# Fitting a minibinder to a GCN5-related N-acetyltransferase

The surface covered by this binder centred on an exposed helix, with loops and a few charged side chains around it. It belonged to our target, a GCN5-related N-acetyltransferase from Actinomycetes, and the binder, 67 residues long, lay against it with a set of beta strands.

The target sequence: MLIRPGSETDVPAVLRLLDGAIAWLAAQGRTGQWGSAPLSTEPRQIAQVQGYAQPGGLWLAEMAGEVVGALAVGAAGAGIPTVDEPEVFVRLLVTDRSRAGAGIGASLLDHARKLAQDAGIALLRVDCYAGGDGKLVRYYESQGFSRTQSFDHDGWPGQVLEQRLTSA

The starting binder: QVKIKRIKEYKDDPIKYMYKILYKNITLYAFLFKDGKSEAYGLDYDAIVELDEDGNIILLKVKPKRQ

Predicted structure:
Amino acid sequence: MLIRPGSETDVPAVLRLLDGAIAWLAAQGRTGQWGSAPLSTEPRQIAQVQGYAQPGGLWLAEMAGEVVGALAVGAAGAGIPTVDEPEVFVRLLVTDRSRAGAGIGASLLDHARKLAQDAGIALLRVDCYAGGDGKLVRYYESQGFSRTQSFDHDGWPGQVLEQRLTSA
Amino acid sequence: QVKIKRIKEYKDDPIKYMYKILYKNITLYAFLFKDGKSEAYGLDYDAIVELDEDGNIILLKVKPKRQ
């Protein structure tokens, strides 16, 4: 598995990953996170993914020349409680659901930790959908994150999590 | 100053063109539809935009989402 920098030319692949994840969740009746409609045709979502493709902000996981995961990092999004120190914020983590168990998400999160460590930044944060049975929050806890603030955006329950990093 | 550039042309889509707008260090992406309507969005900003068929900005209003 190769992790490489992404660019604006990778936006269609990222949108395909998002559409696949939405369809996968919808097939399980889990529409609380992203609804059930494809996002690849929505101008607001297209613009968001284009915005992630700034230099150094978008990273792709590839297997056999195929994009199988995407990581976007940057500043925390609107509505996320601010912090008084430098941070890396995970803005997007999406993986090809047909490759569950291949450790793609964990590998991308390891890359996010490396990006923070190489920049001398001790704080890594993420936010995620906190609804349903809480599986996504527990996923990030399994990856070494701890809960901080929760929030609600118009009935969308969210959880902020953080991880403190050491030099090395 | 405002800079605008067409970055994509759509085929068989209600969207005709996508543009990248740079306004006071804010990046927005504008969409011109085949019916003449326009929309624009940033990563953390809302915007109201009107474009003509040549990609000139007739109107642009930008506000942070957290106002």

At the outset, binder Met18, Tyr29, Phe31, Phe33 and Tyr41 covered the helix between target Pro43 and Gln50. From a binder loop, Leu43 reached target Gln48, Tyr52 and Arg91. Binder Lys20 and Asp44 formed salt bridges with target Glu8 and Arg91, respectively.

Each mutant was built on the best design so far, which I'll call the working design, and compared with it. All the structures and binding effects were computed rather than measured, so they may be mistaken.

## The loop at position 43 and the neighbouring strands

Predicted binding for the first mutant, L43N+K61E, was far weaker than for the working design. The binder no longer had a reliable placement. Its Leu43 had rested against target Gln48, Tyr52 and Arg91, while its Lys61 had no lasting contact, so I suspect that polar asparagine was a poor substitute for leucine.

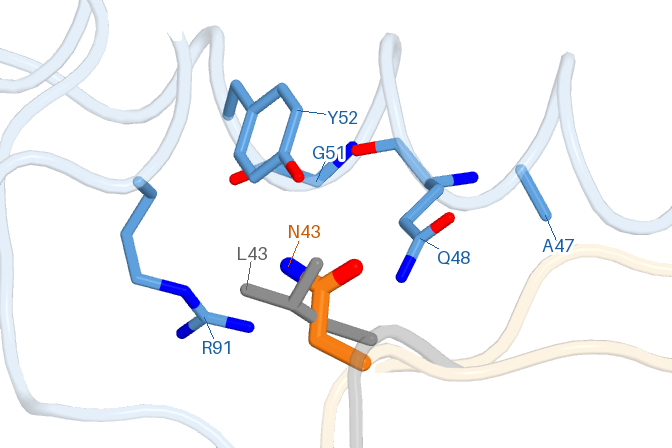
L43N is shown with the old side chain in gray, the new one in orange, and target residues including Gln48, Tyr52 and Arg91 in blue. Throughout, dashed lines are the polar contacts of just the one model drawn; the text goes by what most predictions agree on, which may be fewer bonds.

So, M18Q+F31I+R66I versus the working design: the mutant was modelled to bind far more weakly. No clear complex emerged. Binder Met18 and Phe31 had both covered target Ile46, and changing them together may have thinned that hydrophobic cover. Binder Arg66 had only grazed target Ala78.

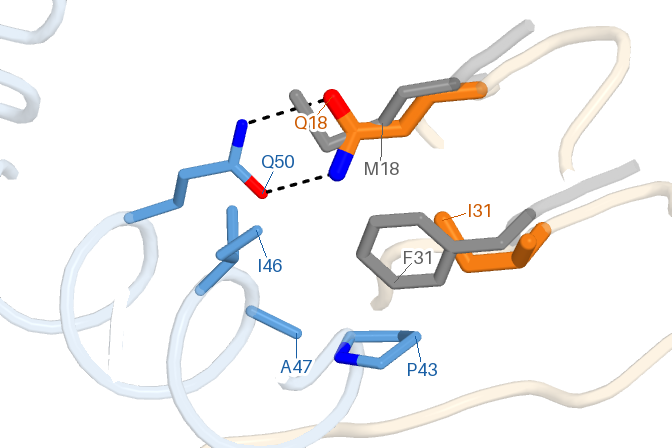
F31I and M18Q face target Pro43, Ile46, Ala47 and Gln50.

The Y10W+L43E+R66K mutant was a much weaker predicted binder than the working design. Its position on the target was uncertain. Binder Tyr10 and Arg66 had been marginal contacts, which pointed toward position 43, where burying a glutamate would mean stripping water from a charge.

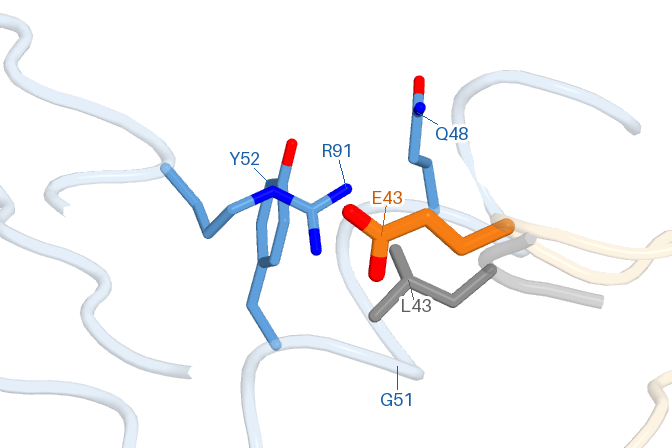
L43E lies beside target Gln48, Tyr52 and Arg91.

For M18Y+Y29H+L43W, binding was expected to be far weaker than the working design's. Three packing residues changed at once, and the binder found no convincing fit. Tryptophan may have been too bulky beside target Tyr52, though either mutation near target Gln50 could also have hurt.

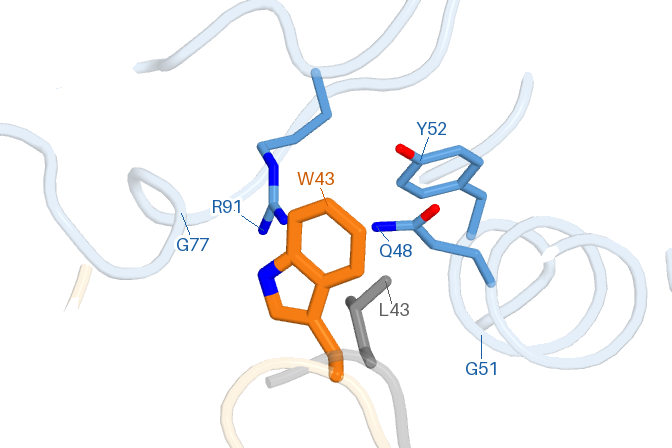
L43W appears with target Gln48, Tyr52, Gly77 and Arg91.

Introduced into the working design, F31L+E39L produced a loss in predicted binding. The bound arrangement was unresolved. Binder Phe31 had spanned target Pro43, Ile46 and Ala47, whereas binder Glu39 had only brushed the proline. Leucine kept position 31 hydrophobic but perhaps lacked the ring's breadth.

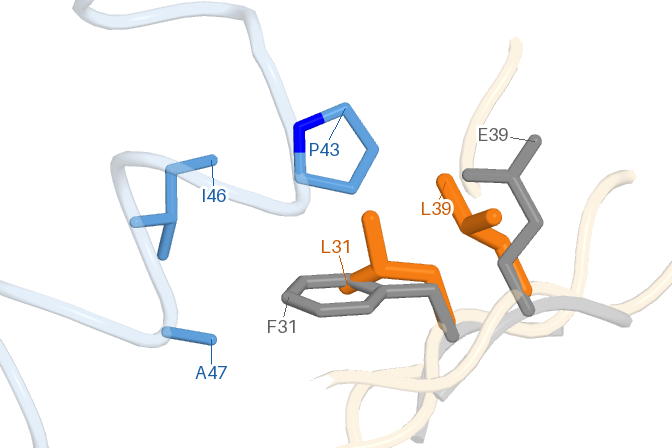
F31L and E39L are drawn with target Pro43, Ile46 and Ala47.

## Position 29 and the rim of the interface

The computed affinity of Y29N+K65Y was about the same as the working design's, and the mutant was set aside. Binder Asn29 still met target Ala47 and Gln50, as tyrosine had. Binder Tyr65 leaned on target Arg44, where lysine had brought two positive charges together. The mutations may have been neutral, or may have cancelled out.

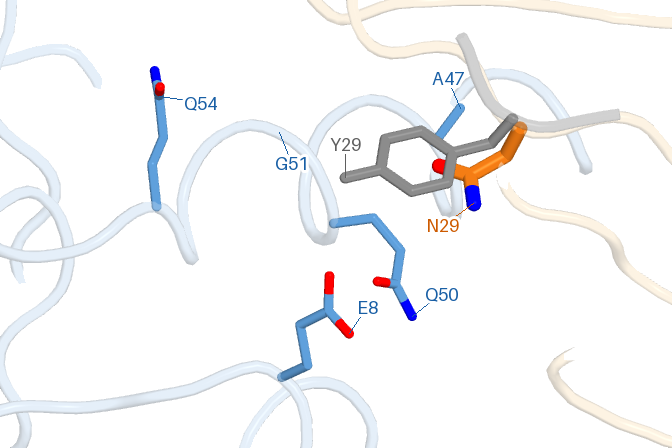
Y29N is shown near target Ala47, Gln50, Gly51 and Gln54.

Predicted binding strength for Y29W was far higher, and it became the working design. Binder Trp29 kept target Ala47 and Gln50 and extended over Gly51 and Gln54. Glycine leaves a helix backbone exposed, which plausibly suited a broad, flat ring. Binder Lys20 also gained a hydrogen bond to target Gln54, and binder Leu43 reached target Gly51. Here a single mutation earned the credit.

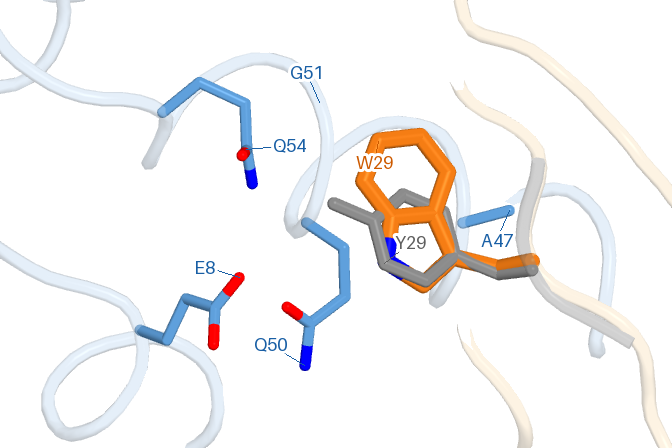
Y29W is shown near target Ala47, Gln50, Gly51 and Gln54.

Next, D13H+D54N versus that working design: the mutant was predicted to bind tighter, and both mutations were kept. Neither loop aspartate had held a steady contact. Afterwards binder His13 just brushed target Thr41 and binder Asn54 remained unengaged, so the contacts hardly explained the gain.

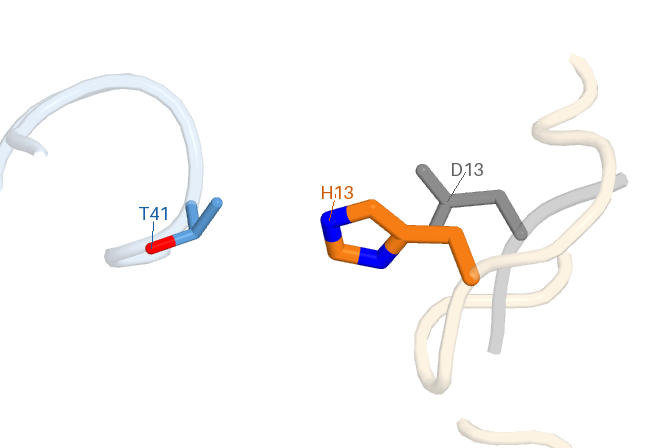
D13H appears beside target Thr41.

## Across the face of the helix

The F33I+E39D mutant was a far weaker binder than the working design in the prediction. Binder Phe33 had rested on target Pro43, but isoleucine only skimmed it, and shortening binder Glu39 removed another light touch. Binder Ile15 picked up that proline, while binder Trp29 lost target Gln54, suggesting a disturbance along the helix.

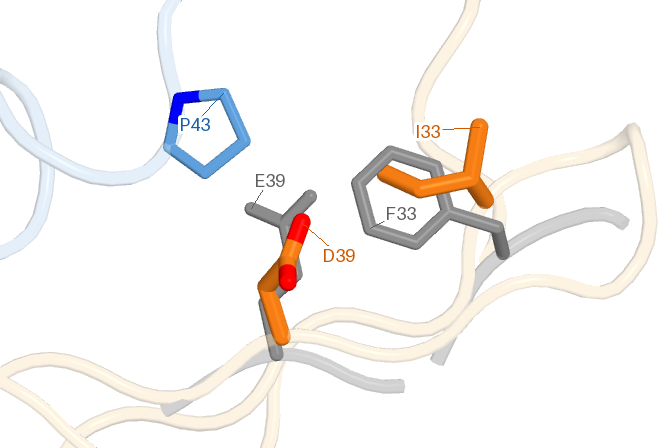
F33I and E39D are drawn with target Pro43.

For E39S+L43H, expected binding fell far below the working design's. There was no dependable complex to inspect. Binder Glu39 had contributed little contact, so the likelier cause was a polar ring replacing leucine among target Gln48, Gly51, Tyr52 and Arg91.

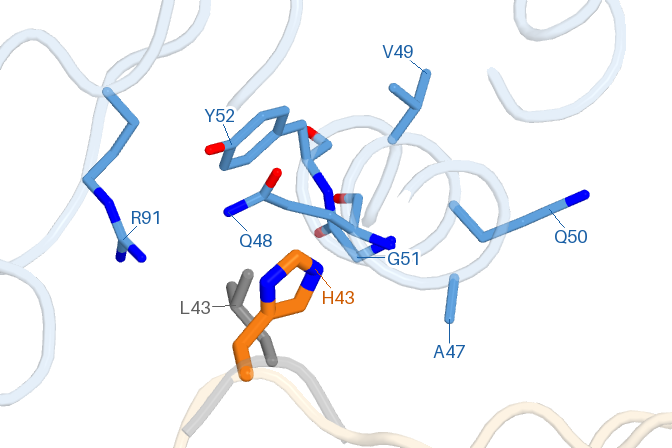
L43H lies near target Gln48, Gly51, Tyr52 and Arg91.

Added to the working design, E39K+L43F produced a large loss in modelled binding. Binder Phe43 kept leucine's partners except target Gln48, and binder Lys39 no longer grazed target Pro43. Binder Asp44 lost its salt bridge to target Arg91, and binder Trp29 slipped off target Gln54. The larger side chain, although hydrophobic, may have displaced its neighbours.

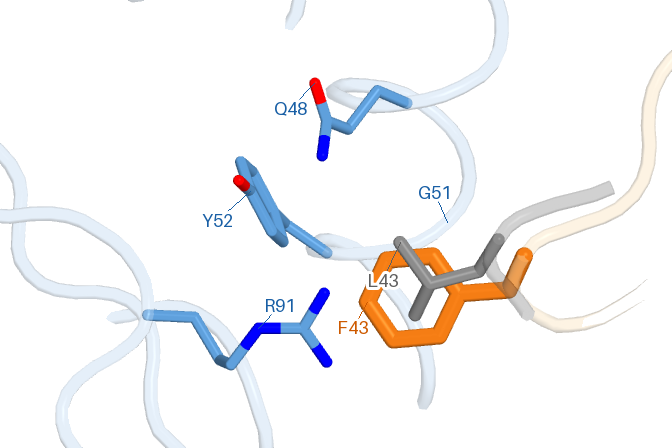
L43F appears with target Gln48, Gly51, Tyr52 and Arg91.

The predicted affinity of F31Q+K65H was far lower than the working design's. The mutant could not be placed with confidence. Binder Lys65 had lain by target Arg44 and Ala78, but the more plausible trouble was polar glutamine facing the nonpolar patch of target Pro43, Ile46 and Ala47.

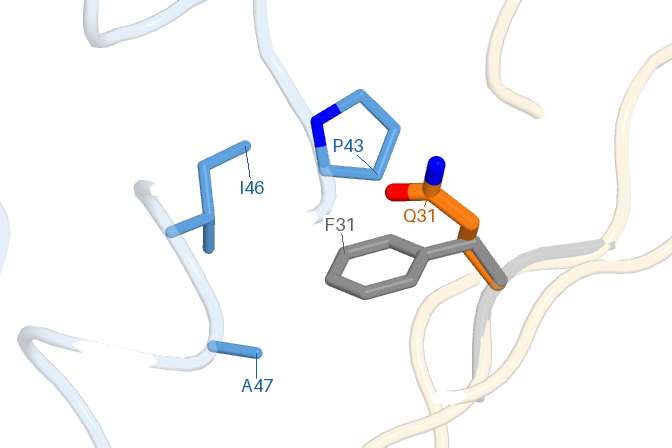
F31Q faces target Pro43, Ile46 and Ala47.

Computed binding strength for Y41N+K65I was far below the working design's. Binder Tyr41 had covered target Pro43, Arg44 and Ala47, and asparagine retained only the arginine. Binder Ile65 scarcely met target Arg44 and Ala78. Binder Glu39 settled against target Pro43, but binder Met18 lost target Ile46. The missing ring seemed the likeliest cost.

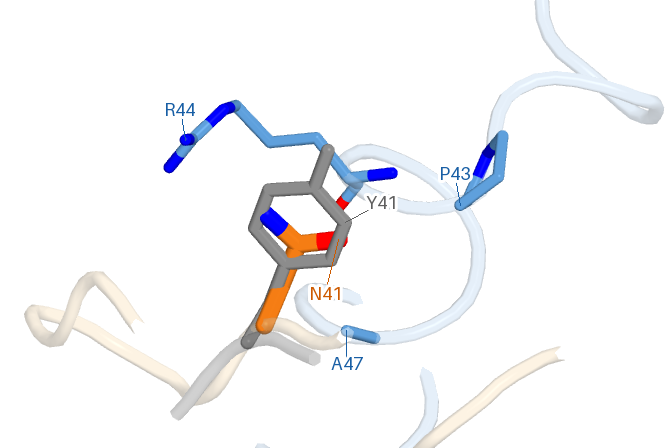
Y41N is shown with target Pro43, Arg44 and Ala47.

Then F31Y+E39M+Y41D versus the working design: the mutant was predicted to bind much more weakly. It had no well-defined position. All three mutations lay near target Pro43, and an added hydroxyl and a carboxylate probably suited that nonpolar surface poorly, though their effects could not be separated.

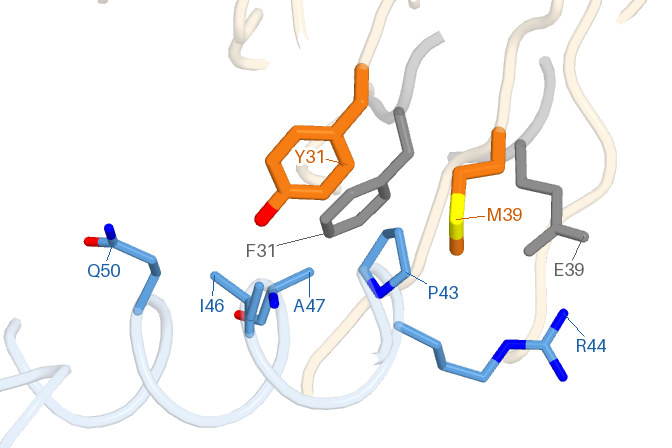
F31Y and E39M appear with target Pro43, Arg44, Ile46 and Ala47.

The F33L+S38A mutant was a stronger predicted binder, and it became the working design. Binder Leu33 touched target Pro43 more lightly than phenylalanine had, and position 38 stayed out of contact. Meanwhile binder His13 and Ile15 closed onto target Thr41 and Pro43, respectively. That may have helped, but F33I+E39D had shown similar changes at the proline, so contacts only partly explained the difference.

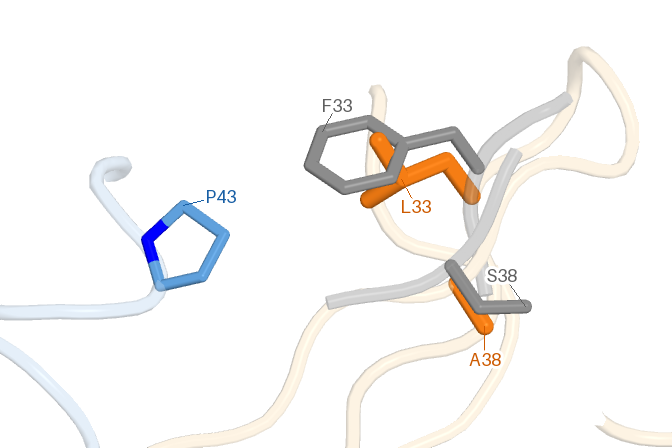
F33L and S38A are drawn with target Pro43.

## The ends of the helix and the flanking loops

For H13L+W29S, binding was expected to be weaker than the working design's. Binder Leu13 preserved the contact with target Thr41. Binder Ser29, however, kept only target Ala47, giving up Gln50, Gly51 and Gln54, which probably accounted for the loss.

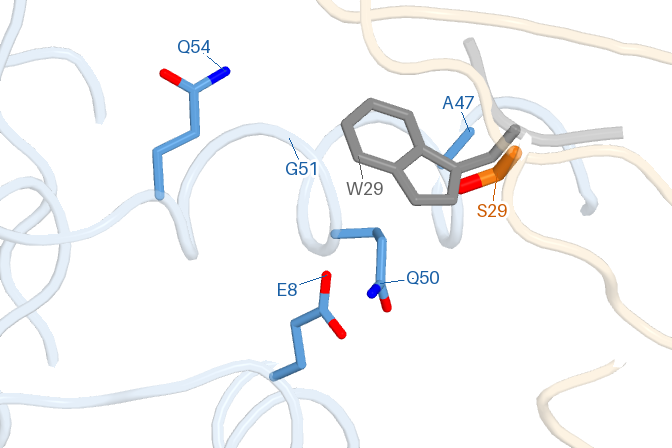
W29S is shown near target Ala47, Gln50, Gly51 and Gln54.

Introduced into the working design, E39V+L43K+R66E produced a steep drop in predicted binding. No trustworthy placement remained. Binder Glu39 and Arg66 had merely skimmed target Pro43 and His153, whereas lysine at binder position 43 would have put a positive charge beside target Arg91, a plausible source of repulsion.

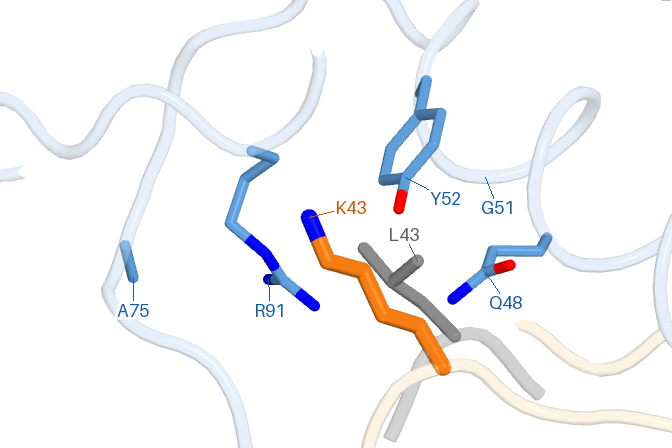
L43K lies beside target Gln48, Gly51, Tyr52 and Arg91.

The modelled affinity of E53K+L60K+K65V was higher than the working design's, and all three mutations were carried forward. Binder positions 53 and 60 had no stable contact before or after. Binder Val65 lightly touched target Arg44 and Ala78, while binder Tyr41 lost target Ala47. Removing lysine's charge near the arginine may have helped. Earlier replacements of that lysine had brought no gain, but each had come with the loss of an aromatic residue.

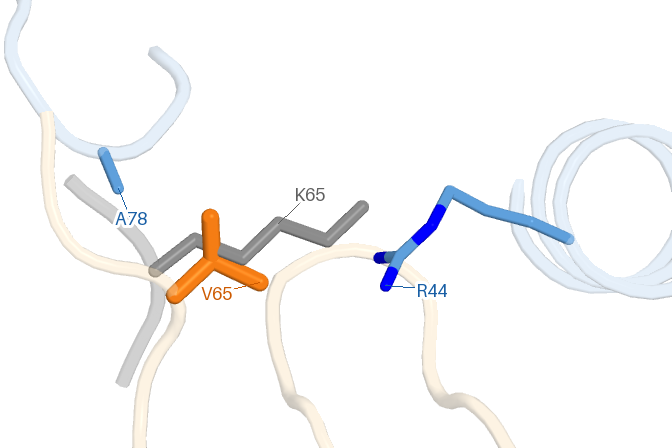
K65V appears with target Arg44 and Ala78.

Predicted binding strength for I7L+W29Y was lower than for the working design. Binder position 7 traded a faint contact with target Gln50 for one with Glu8. Binder Tyr29 hydrogen-bonded to target Glu8 and Gln54, but gave up tryptophan's packing against Gly51 and Gln54. The new bonds apparently did not repay that lost cover.

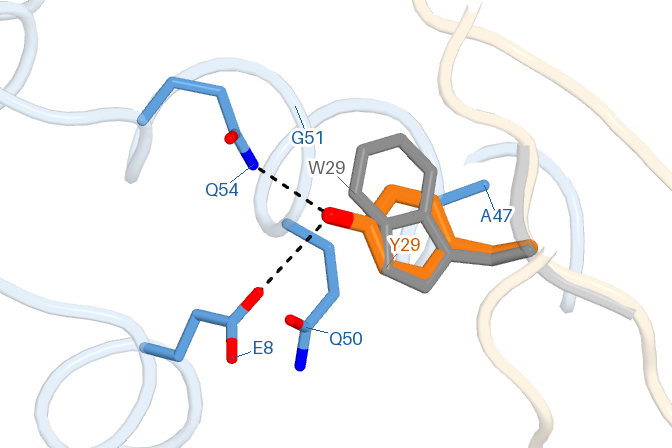
W29Y is shown near target Glu8, Gln50, Gly51 and Gln54.

## The whole interface

The best design carried D13H+Y29W+F33L+S38A+E53K+D54N+L60K+K65V. It was predicted to bind far better than the starting binder, with a confidently modelled interface.

Its sequence: QVKIKRIKEYKDHPIKYMYKILYKNITLWAFLLKDGKAEAYGLDYDAIVELDKNGNIILKKVKPVRQ

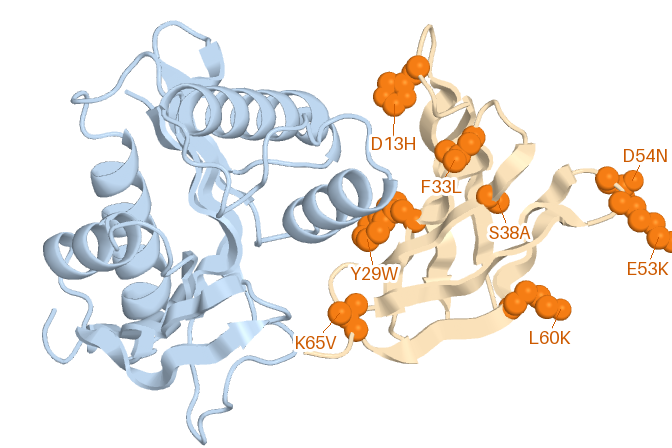
The final complex has the target in pale blue, the binder in pale orange, and the side chains that differ from the start as orange spheres.

So what did this target want from a binder? The predictions favored broad aromatic cover along its helix. The clearest case was tryptophan at binder position 29, over target Ala47, Gln50, Gly51 and Gln54. On the evidence of combined mutations, they also favored keeping binder Phe31 over target Pro43, Ile46 and Ala47, binder Tyr41 against target Pro43 and Arg44, and binder Leu43 beside target Tyr52 and Arg91.

Around that core, the favored design paired binder Lys20, Asp44 and Asp46 with target Glu8, Arg91 and Arg44, respectively, and laid binder His13 and Ile15 against target Thr41 and Pro43. The predictions argued against polar, charged or aromatic replacements for binder Leu43, against shrinking the rings at binder positions 29, 31 and 41, and, more tentatively, against a positive charge next to target Arg44.